The starting design is a 115-residue nanobody, modelled against a translational machinery protein from Massilia eurypsychrophila. All structures and binding effects described here are computed predictions, not experimental findings.

Target sequence: MSFNNAVVWIDHTKAQVIHFNADAADSESMKTHSTHPHPHQRHGDTHANEDDNTRFFDDIAAALTDAQQILVVGPAQEKTVFVSHLTATMPALAEKIKAVETVDHPSNGELLAHARKYFVSAGGLR

Starting nanobody: QVQLVESGGGLVQAGGSLRLSCAASGFTSPIIVMAWYRQAPGKEREWVAAIVVLNGRTKYADSVKGRFTISRDNAKNTVYLQMNSLKPEDTAVYYCYVLSSTQYWGQGTQVTVSA

Here is the predicted structure of the unmutated complex.
Amino acid sequence: MSFNNAVVWIDHTKAQVIHFNADAADSESMKTHSTHPHPHQRHGDTHANEDDNTRFFDDIAAALTDAQQILVVGPAQEKTVFVSHLTATMPALAEKIKAVETVDHPSNGELLAHARKYFVSAGGLR
Amino acid sequence: QVQLVESGGGLVQAGGSLRLSCAASGFTSPIIVMAWYRQAPGKEREWVAAIVVLNGRTKYADSVKGRFTISRDNAKNTVYLQMNSLKPEDTAVYYCYVLSSTQYWGQGTQVTVSA
């Protein structure tokens, strides 16, 4: 049985993806392949084409392709950048993003509980 | 309270032009994406065009590239869809879409392109 719901937590170094329904869950992690600070800290680092960030975001997108409802969370701007990337590259998947929320460094259990609570209150946990 | 107010739909002959507008108001969280979707009778809703608010990047469905232009007025939180060289297959209800902390959909505006 496939899971209809997913949550992704993203910061500048890693992402945690949980697929879940009311009864079960399965989680996976992805790490960025870059050790660079993100472009905002370098004088010549204003260009948007960062292969490491693109690869990282594409790995996350691949993990999400089967989800029907997606919650995107994270502590900082990476969640907004990821959603922007997905909108530009995979608009059919991006349309499944139901919300974008600020969530600071949860455990996997905390992340799952938060995501389940979100979809219950939004009327959609299956 | 969040509102999306669409306008600019109507009847136009093939080869003509229309400009859709969607005024977004009442948002308490930053807008991330503004977009247009459309739904023709008997078909699923499909994405048409999007603009990323942060940097102004645009993306278009292949079926409308070169004919449609999405743009945004930052001062008014208004998104536009300029539709040129309209074809009968462009006939649909066009929906404004905004992603902020959550998704918001407009009520739709009808575009009808006659032969």
């Amino acid at each position: 049985m496939s899971f209809n719901n997913a949550v992704v937590w993203i910061d500048h170094t890693k992402a945690q993806v949980i697929h879940f329904n009311a009864d079960a869950a399965d989680s996976e992690s992805m790490k960025t392949h870059s050790t660079h600070p993100h472009p905002h800290q370098r004088h010549g680092d204003t260009h948007a084409n960062e292969d490491d960030n693109t690869r990282f975001f594409d790995d996350i997108a691949a993990a999400l392709t089967d989800a029907q409802q997606i919650l995107v969370v994270g502590p900082a701007q990476e969640k907004t950048v990821f959603v922007s990337h997905l909108t530009a590259t995979m608009p059919a998947l991006a349309e499944k993003i139901k919300a974008v929320e600020t969530v600071d460094h949860p455990s996997n259990g905390e992340l799952l509980a938060h995501a389940r609570k979100y979809f219950v209150s939004a009327g959609g946990l299956r | 309270q969040v509102q999306l107010v669409e306008s600019g739909g109507g009847l136009v002959q093939a080869g003509g032009s229309l400009r859709l507008s969607c005024a977004a108001s009442g948002f308490t969280s930053p807008i991330i994406v503004m977009a247009w979707y459309r739904q023709a009778p008997g078909k699923e809703r499909e994405w048409v065009a999007a603009i990323v608010v942060l940097n102004g990047r645009t993306k278009y469905a292949d079926s409308v590239k070169g004919r449609f232009t999405i743009s945004r007025d930052n001062a008014k939180n208004t998104v536009y869809l300029q539709m040129n060289s309209l074809k009968p297959e462009d006939t649909a209800v066009y929906y404004c879409y905004v992603l902020s902390s959550t998704q918001y959909w407009g009520q739709g505006t009808q575009v009808t392109v006659s032969a």

Residues are numbered sequentially along each chain, not by an antibody scheme. The nanobody's CDR1 and CDR2 loops lie along a target helix: I32 rests against target T80 and V83 and the nearby strand residue V100, V33 against target T87, V52 against target S84, and K59 against target A88. From the framework, Y37 meets target E95 and W47 meets target P91. In CDR3, S101 forms a backbone-to-backbone hydrogen bond with target V100, while T102 and Q103 bond to the target backbone at E95, I97 and K98. Each new design is made from the current lead, which at first is this nanobody.

Suppose S100W and Q103R are swapped in. Binder S100 only grazes target V100, whereas Q103 hydrogen-bonds to target E95, I97 and K98 and packs against the last two. Is that an upgrade for binding? No, a large predicted downgrade. The model cannot place this design reliably. Disrupting the glutamine's bonds is a plausible cause, but so is the bulk of tryptophan.

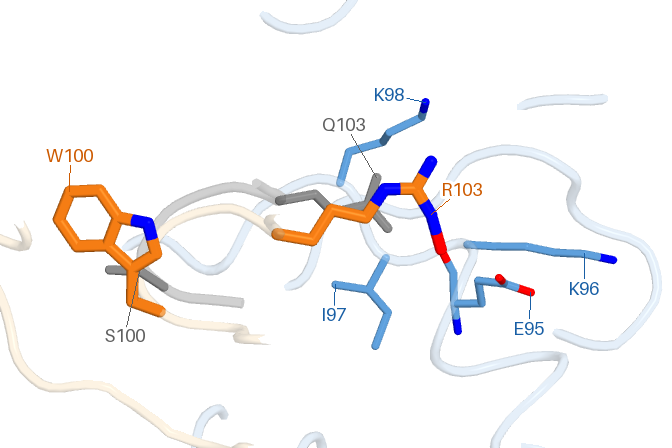
Q103R and S100W beside target E95, K96, I97 and K98, with old side chains in gray, new ones in orange and target residues in blue. The close-ups each come from a single predicted structure, whose polar contacts are dashed; the discussion ignores those that don't recur across predictions.

Binder I32 sits against target T80, V83 and V100, L99 brushes target V83, I97 and V100, and Q103 bonds to the target backbone. How does a design with I32Y, L99I and Q103Y stack up against the current lead? Far behind in predicted binding, with no dependable pose. The two new rings may not fit where slimmer side chains already meet the target.

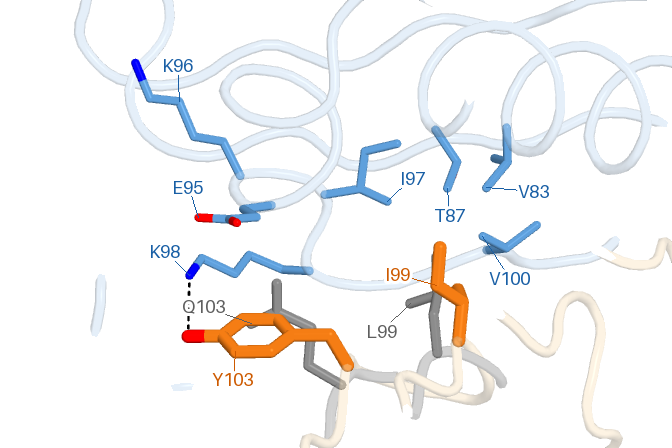
Q103Y and L99I near target V83, E95, I97, K98 and V100.

What happens to binding with S100I, T102S and Q103Y, which alter a light touch on target V100, a bond to the backbone of target K98 and the glutamine's hydrogen bonds? Predicted binding falls sharply, and the model settles on no clear arrangement. All three designs so far replace binder Q103, which suggests that it matters, though it never changes alone.

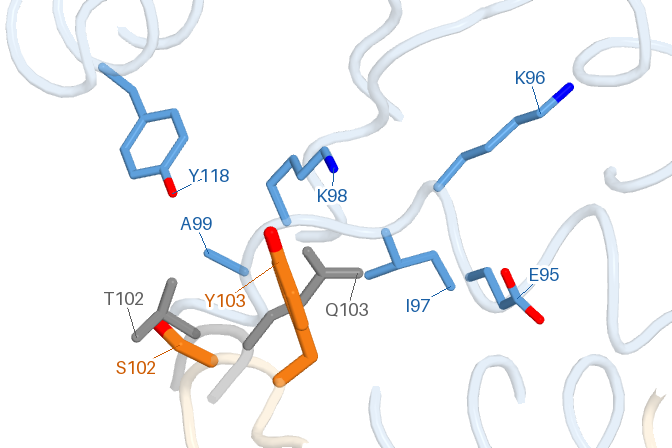
Q103Y and T102S alongside target E95 through A99 and Y118.

K59L, L99Y and S101M replace binder residues that respectively lean on target A88, skim target V83, I97 and V100, and pair with the backbone of target V100. Is this design going to bind worse? Yes, far worse in the prediction. There is no trustworthy pose to inspect, but larger side chains in CDR3 might push it off the target strand.

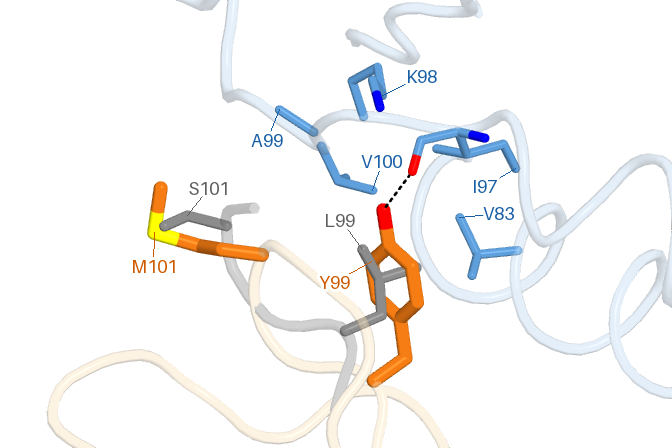
L99Y and S101M near target V83 and I97 through V100.

Binder V33 rests on target T87, and L99 lightly meets target V83, I97 and V100. Does combining V33Y with L99I hurt binding? Yes, modelled binding suffers badly, and the placement becomes uncertain. Tyrosine may be too large to sit against the helix, or isoleucine's branching may suit position 99 poorly.

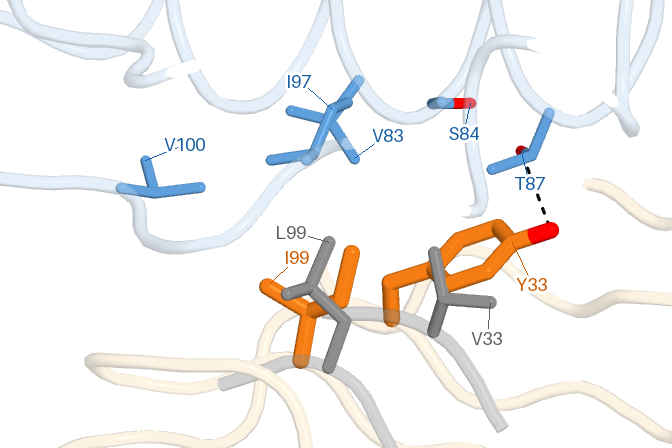
V33Y and L99I with target V83, S84, T87, I97 and V100.

Suppose A50G and Y97L go in, where binder A50 just reaches target T87 and Y97 just reaches target A94 and I97. Is that an upgrade? No, the model predicts a steep downgrade and offers no reliable pose. Such faint contacts do not explain the loss, so these residues may instead support the nanobody's own shape.

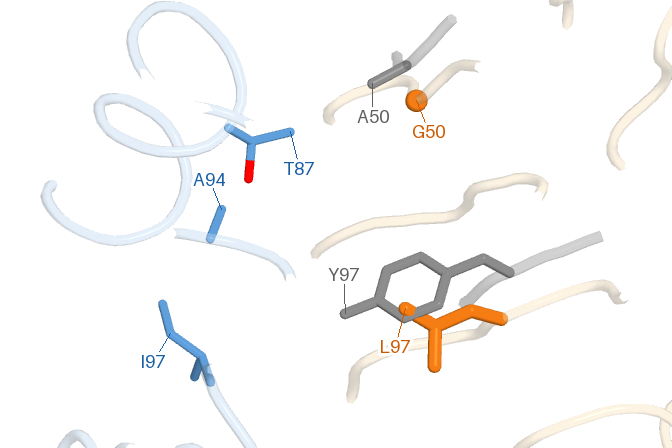
Y97L and A50G near target T87, A94 and I97.

Binder R57, in CDR2, makes no lasting contact with the target. How does R57Q compare with the current lead? It comes out ahead in predicted binding and becomes the current lead. Q57 grazes target A88, while binder Q103 loses its packing against target I97 and a hydrogen bond to target K98. These contacts do not account for the gain; a shorter, uncharged side chain may simply suit this edge of the interface.

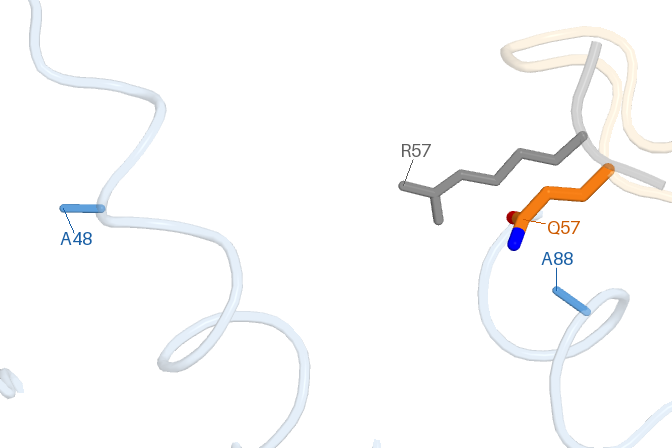
R57Q with target A48 and A88.

In the current lead, V33 lies against target T87, V52 against target S84 and T87, and L54 just within reach of target V81 and S84. What do V33T, V52P and L54I do to binding? It drops steeply in the model. T33 keeps its packing and adds a hydrogen bond to target T87, but P52 retains only target S84, and I54 merely brushes target T80. Proline may distort CDR2, and an extra hydrogen bond evidently does not guarantee a better design.

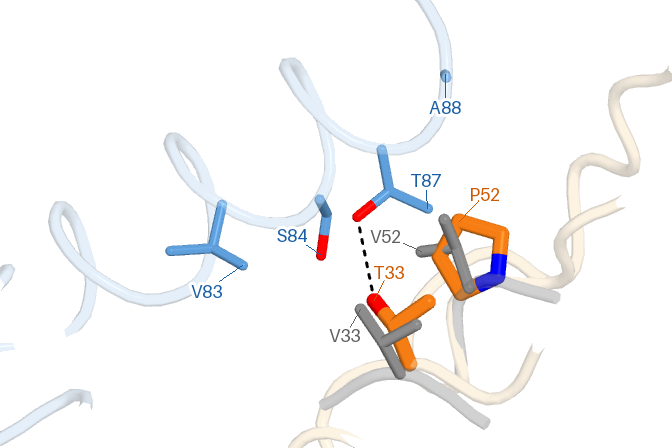
V33T and V52P beside target V83, S84, T87 and A88.

Binder A50 lightly touches target T87, L54 does the same at target V81 and S84, and Q57 at target A88. Will a design with A50H, L54Q and Q57D bind worse? Yes, it is predicted to bind much worse. H50 packs against target S84 and T87 and hydrogen-bonds to the serine, Q54 skims target T80, and D57 has no stable partner. The whole nanobody shifts, gaining some contacts but losing those of I32, Y37 and W47 with target T80, E95 and P91. Histidine's bulk may be levering it out of place.

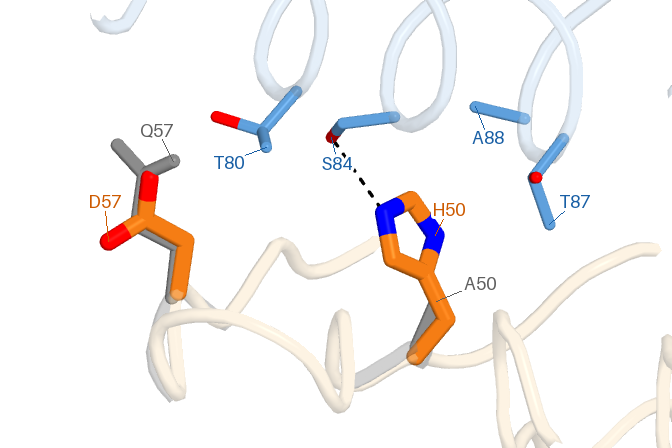
A50H and Q57D near target T80, S84, T87 and A88, with the old binder laid onto the new pose.

Does it hurt to pair A50H with S101N, given the alanine's faint contact with target T87 and the serine's backbone bond to target V100? Yes, predicted binding suffers. H50 presses on target S84 and T87, while N101 only grazes target K98, A99 and V100, without the backbone bond. Asparagine has the same backbone as serine, so the lost bond could be an indirect effect of the histidine.

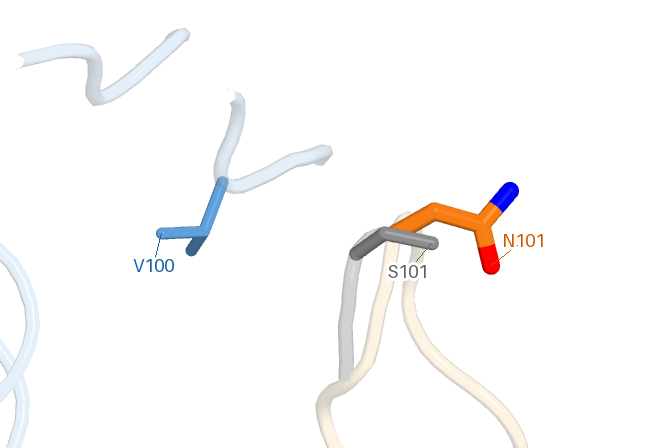
S101N beside target V100.

Suppose CDR2 takes V53I, N55W and Q57T. Neither V53 nor N55 consistently reaches the target, and Q57 only brushes target A88. Is that an upgrade? Yes, a predicted upgrade, and all three mutations pass into the current lead. W55 lies against target V81, S84 and H85, while I53 stays clear and T57 keeps the light touch on target A88. The broad tryptophan ring covering more of the helix is a likely reason, although its share is not isolated.

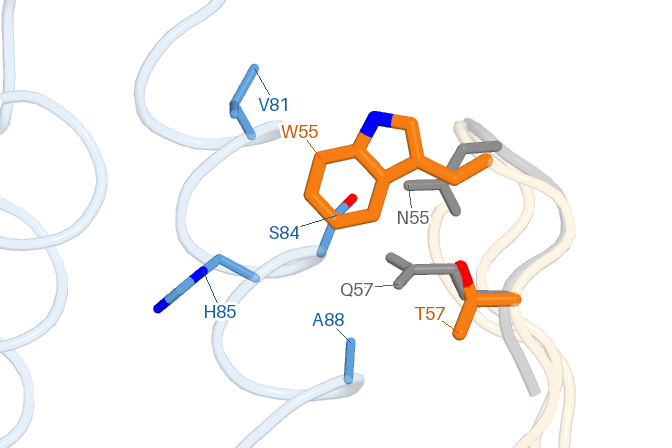
N55W and Q57T with target V81, S84, H85 and A88.

Binder W55 now covers target V81, S84 and H85, K59 packs against target A88 and bonds to its backbone, and S101 pairs with target V100. Where does a design with W55H, K59F and S101F stand? Far behind the current lead in computed binding, with no convincing pose. Histidine offers less surface, F59 cannot make lysine's side-chain hydrogen bonds, and F101 may crowd the strand. Any of these could contribute.

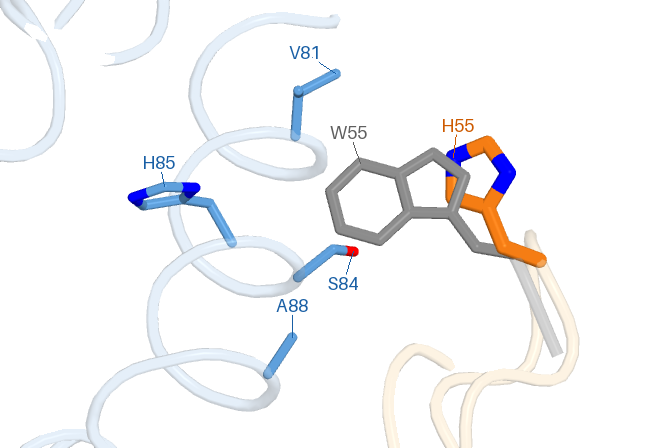
W55H near target V81, S84, H85 and A88, with the variant laid onto the earlier design's pose.

Binder L54 sits against target V81 and S84 in the current lead. What happens with L54N alone? Predicted binding decreases. N54 gives up both contacts and only skims target T80. Because the two side chains are similar in size, the result suggests that this part of the helix prefers a nonpolar partner.

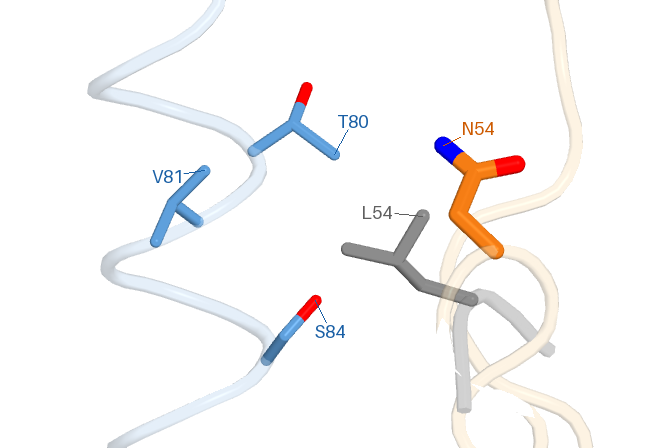
L54N beside target T80, V81 and S84.

I32Y changes the binder residue nestled among target T80, V83 and V100, and W55S changes the ring lying over target V81, S84 and H85. Is this design going to bind worse? Yes, much worse according to the model, which cannot place it with confidence. Tyrosine may overfill one site while serine leaves the other uncovered.

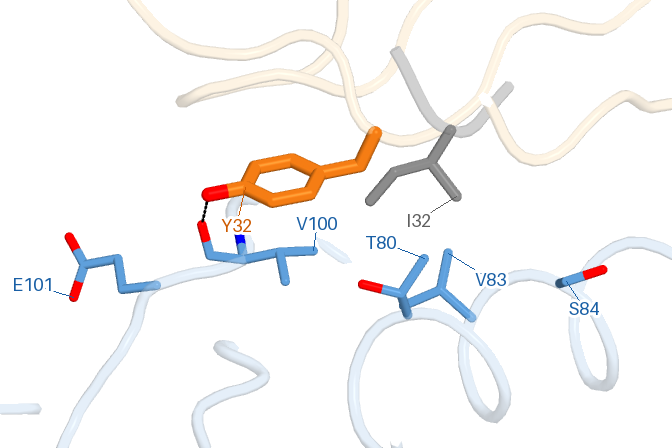
I32Y among target T80, V83, S84, V100 and E101.

Do I32P and S101R harm binding, given that binder I32 fits against target T80, V83 and V100 and S101 bonds to the backbone of that valine? Yes, the predicted loss is large, and no clear pose emerges. Proline could bend CDR1 away from its contacts, and the long, charged arginine could be hard to accommodate beside the strand.

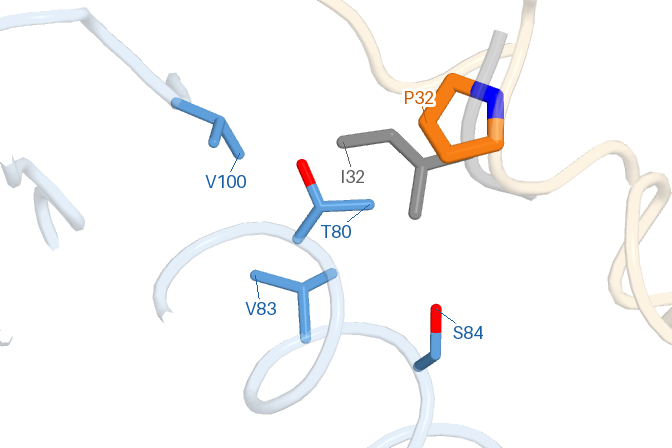
I32P near target T80, V83, S84 and V100, with the variant laid onto the earlier design's pose.

Suppose P30E and S101N go in together, where binder P30 has no regular target contact and S101 holds the backbone of target V100. Is that an upgrade? Yes, predicted binding improves, and this design becomes the current lead. E30 hydrogen-bonds to target T80, and N101 keeps the backbone bond. The added bond or a freer CDR1 may help, though neither mutation is tested alone. S101N thus appears in both a gain and a loss, which casts suspicion on its earlier partner, A50H.

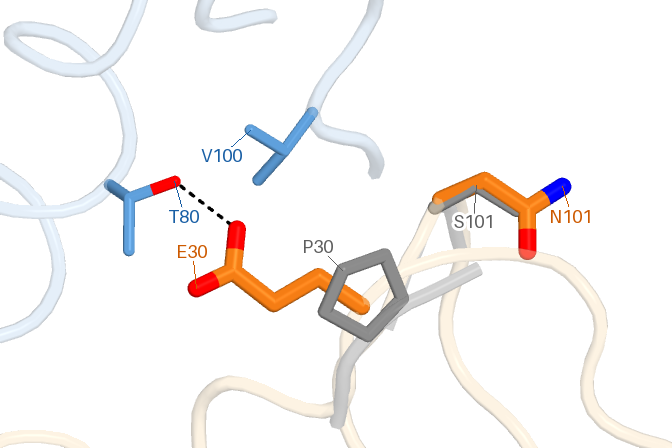
S101N and P30E with target T80 and V100.

Binder T57 makes only glancing contact with target A88. How does T57D measure up against the current lead? It falls behind in predicted binding. D57 touches target A88 just as lightly, so the contacts give no explanation. Together with the gain from R57Q, this hints that position 57 is better left uncharged.

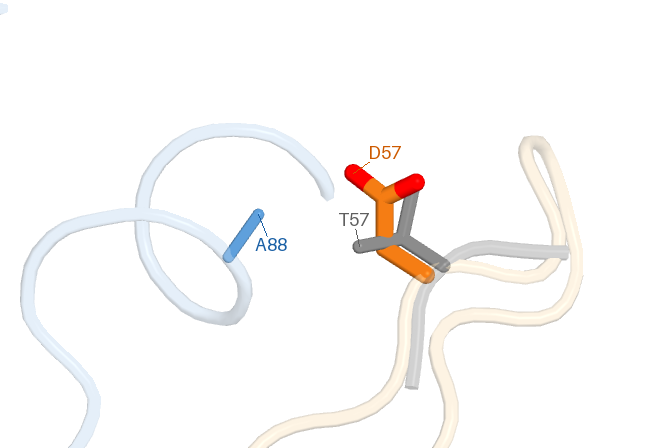
T57D beside target A88.

The best design overall carries P30E, V53I, N55W, R57T (by way of R57Q) and S101N. It is predicted to bind far better than the starting nanobody, and its interface is modelled with confidence.

Final nanobody: QVQLVESGGGLVQAGGSLRLSCAASGFTSEIIVMAWYRQAPGKEREWVAAIVILWGTTKYADSVKGRFTISRDNAKNTVYLQMNSLKPEDTAVYYCYVLSNTQYWGQGTQVTVSA

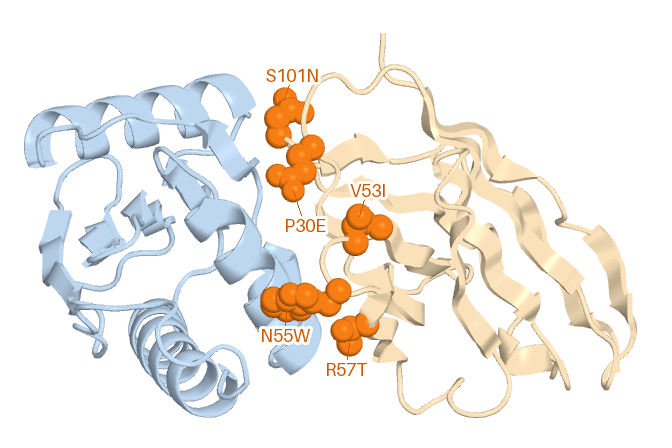
The whole final complex, with the target in pale blue, the binder in pale orange and side chains that differ from the start as orange spheres.

The predictions favor a binder that covers the target helix from T80 to A88 with mostly nonpolar side chains. That means compact ones at binder I32, V33 and V52, leucine at 54, and a broad aromatic ring at 55 over target V81, S84 and H85. Hydrogen bonds flank this patch, from binder E30 to target T80 and from binder K59 to the backbone of target A88. Framework Y37 and W47 add packing against target E95 and P91.

Along the target's neighboring loop and strand, the predictions favor keeping CDR3 close to its starting form. Binder L99 packs against target I97 and V100, a small polar residue at 101 pairs with the backbone of target V100, and T102 and Q103 hold the target backbone at I97 and K98.

The clearest things to avoid, each seen through a single mutation, are polar asparagine at binder position 54 and charged arginine or aspartate at 57. Designs with several mutations also argue, less directly, against tyrosine at 32 or 33, proline at 32 or 52, bulky side chains at 100 or 101, and replacing A50, L99 or Q103.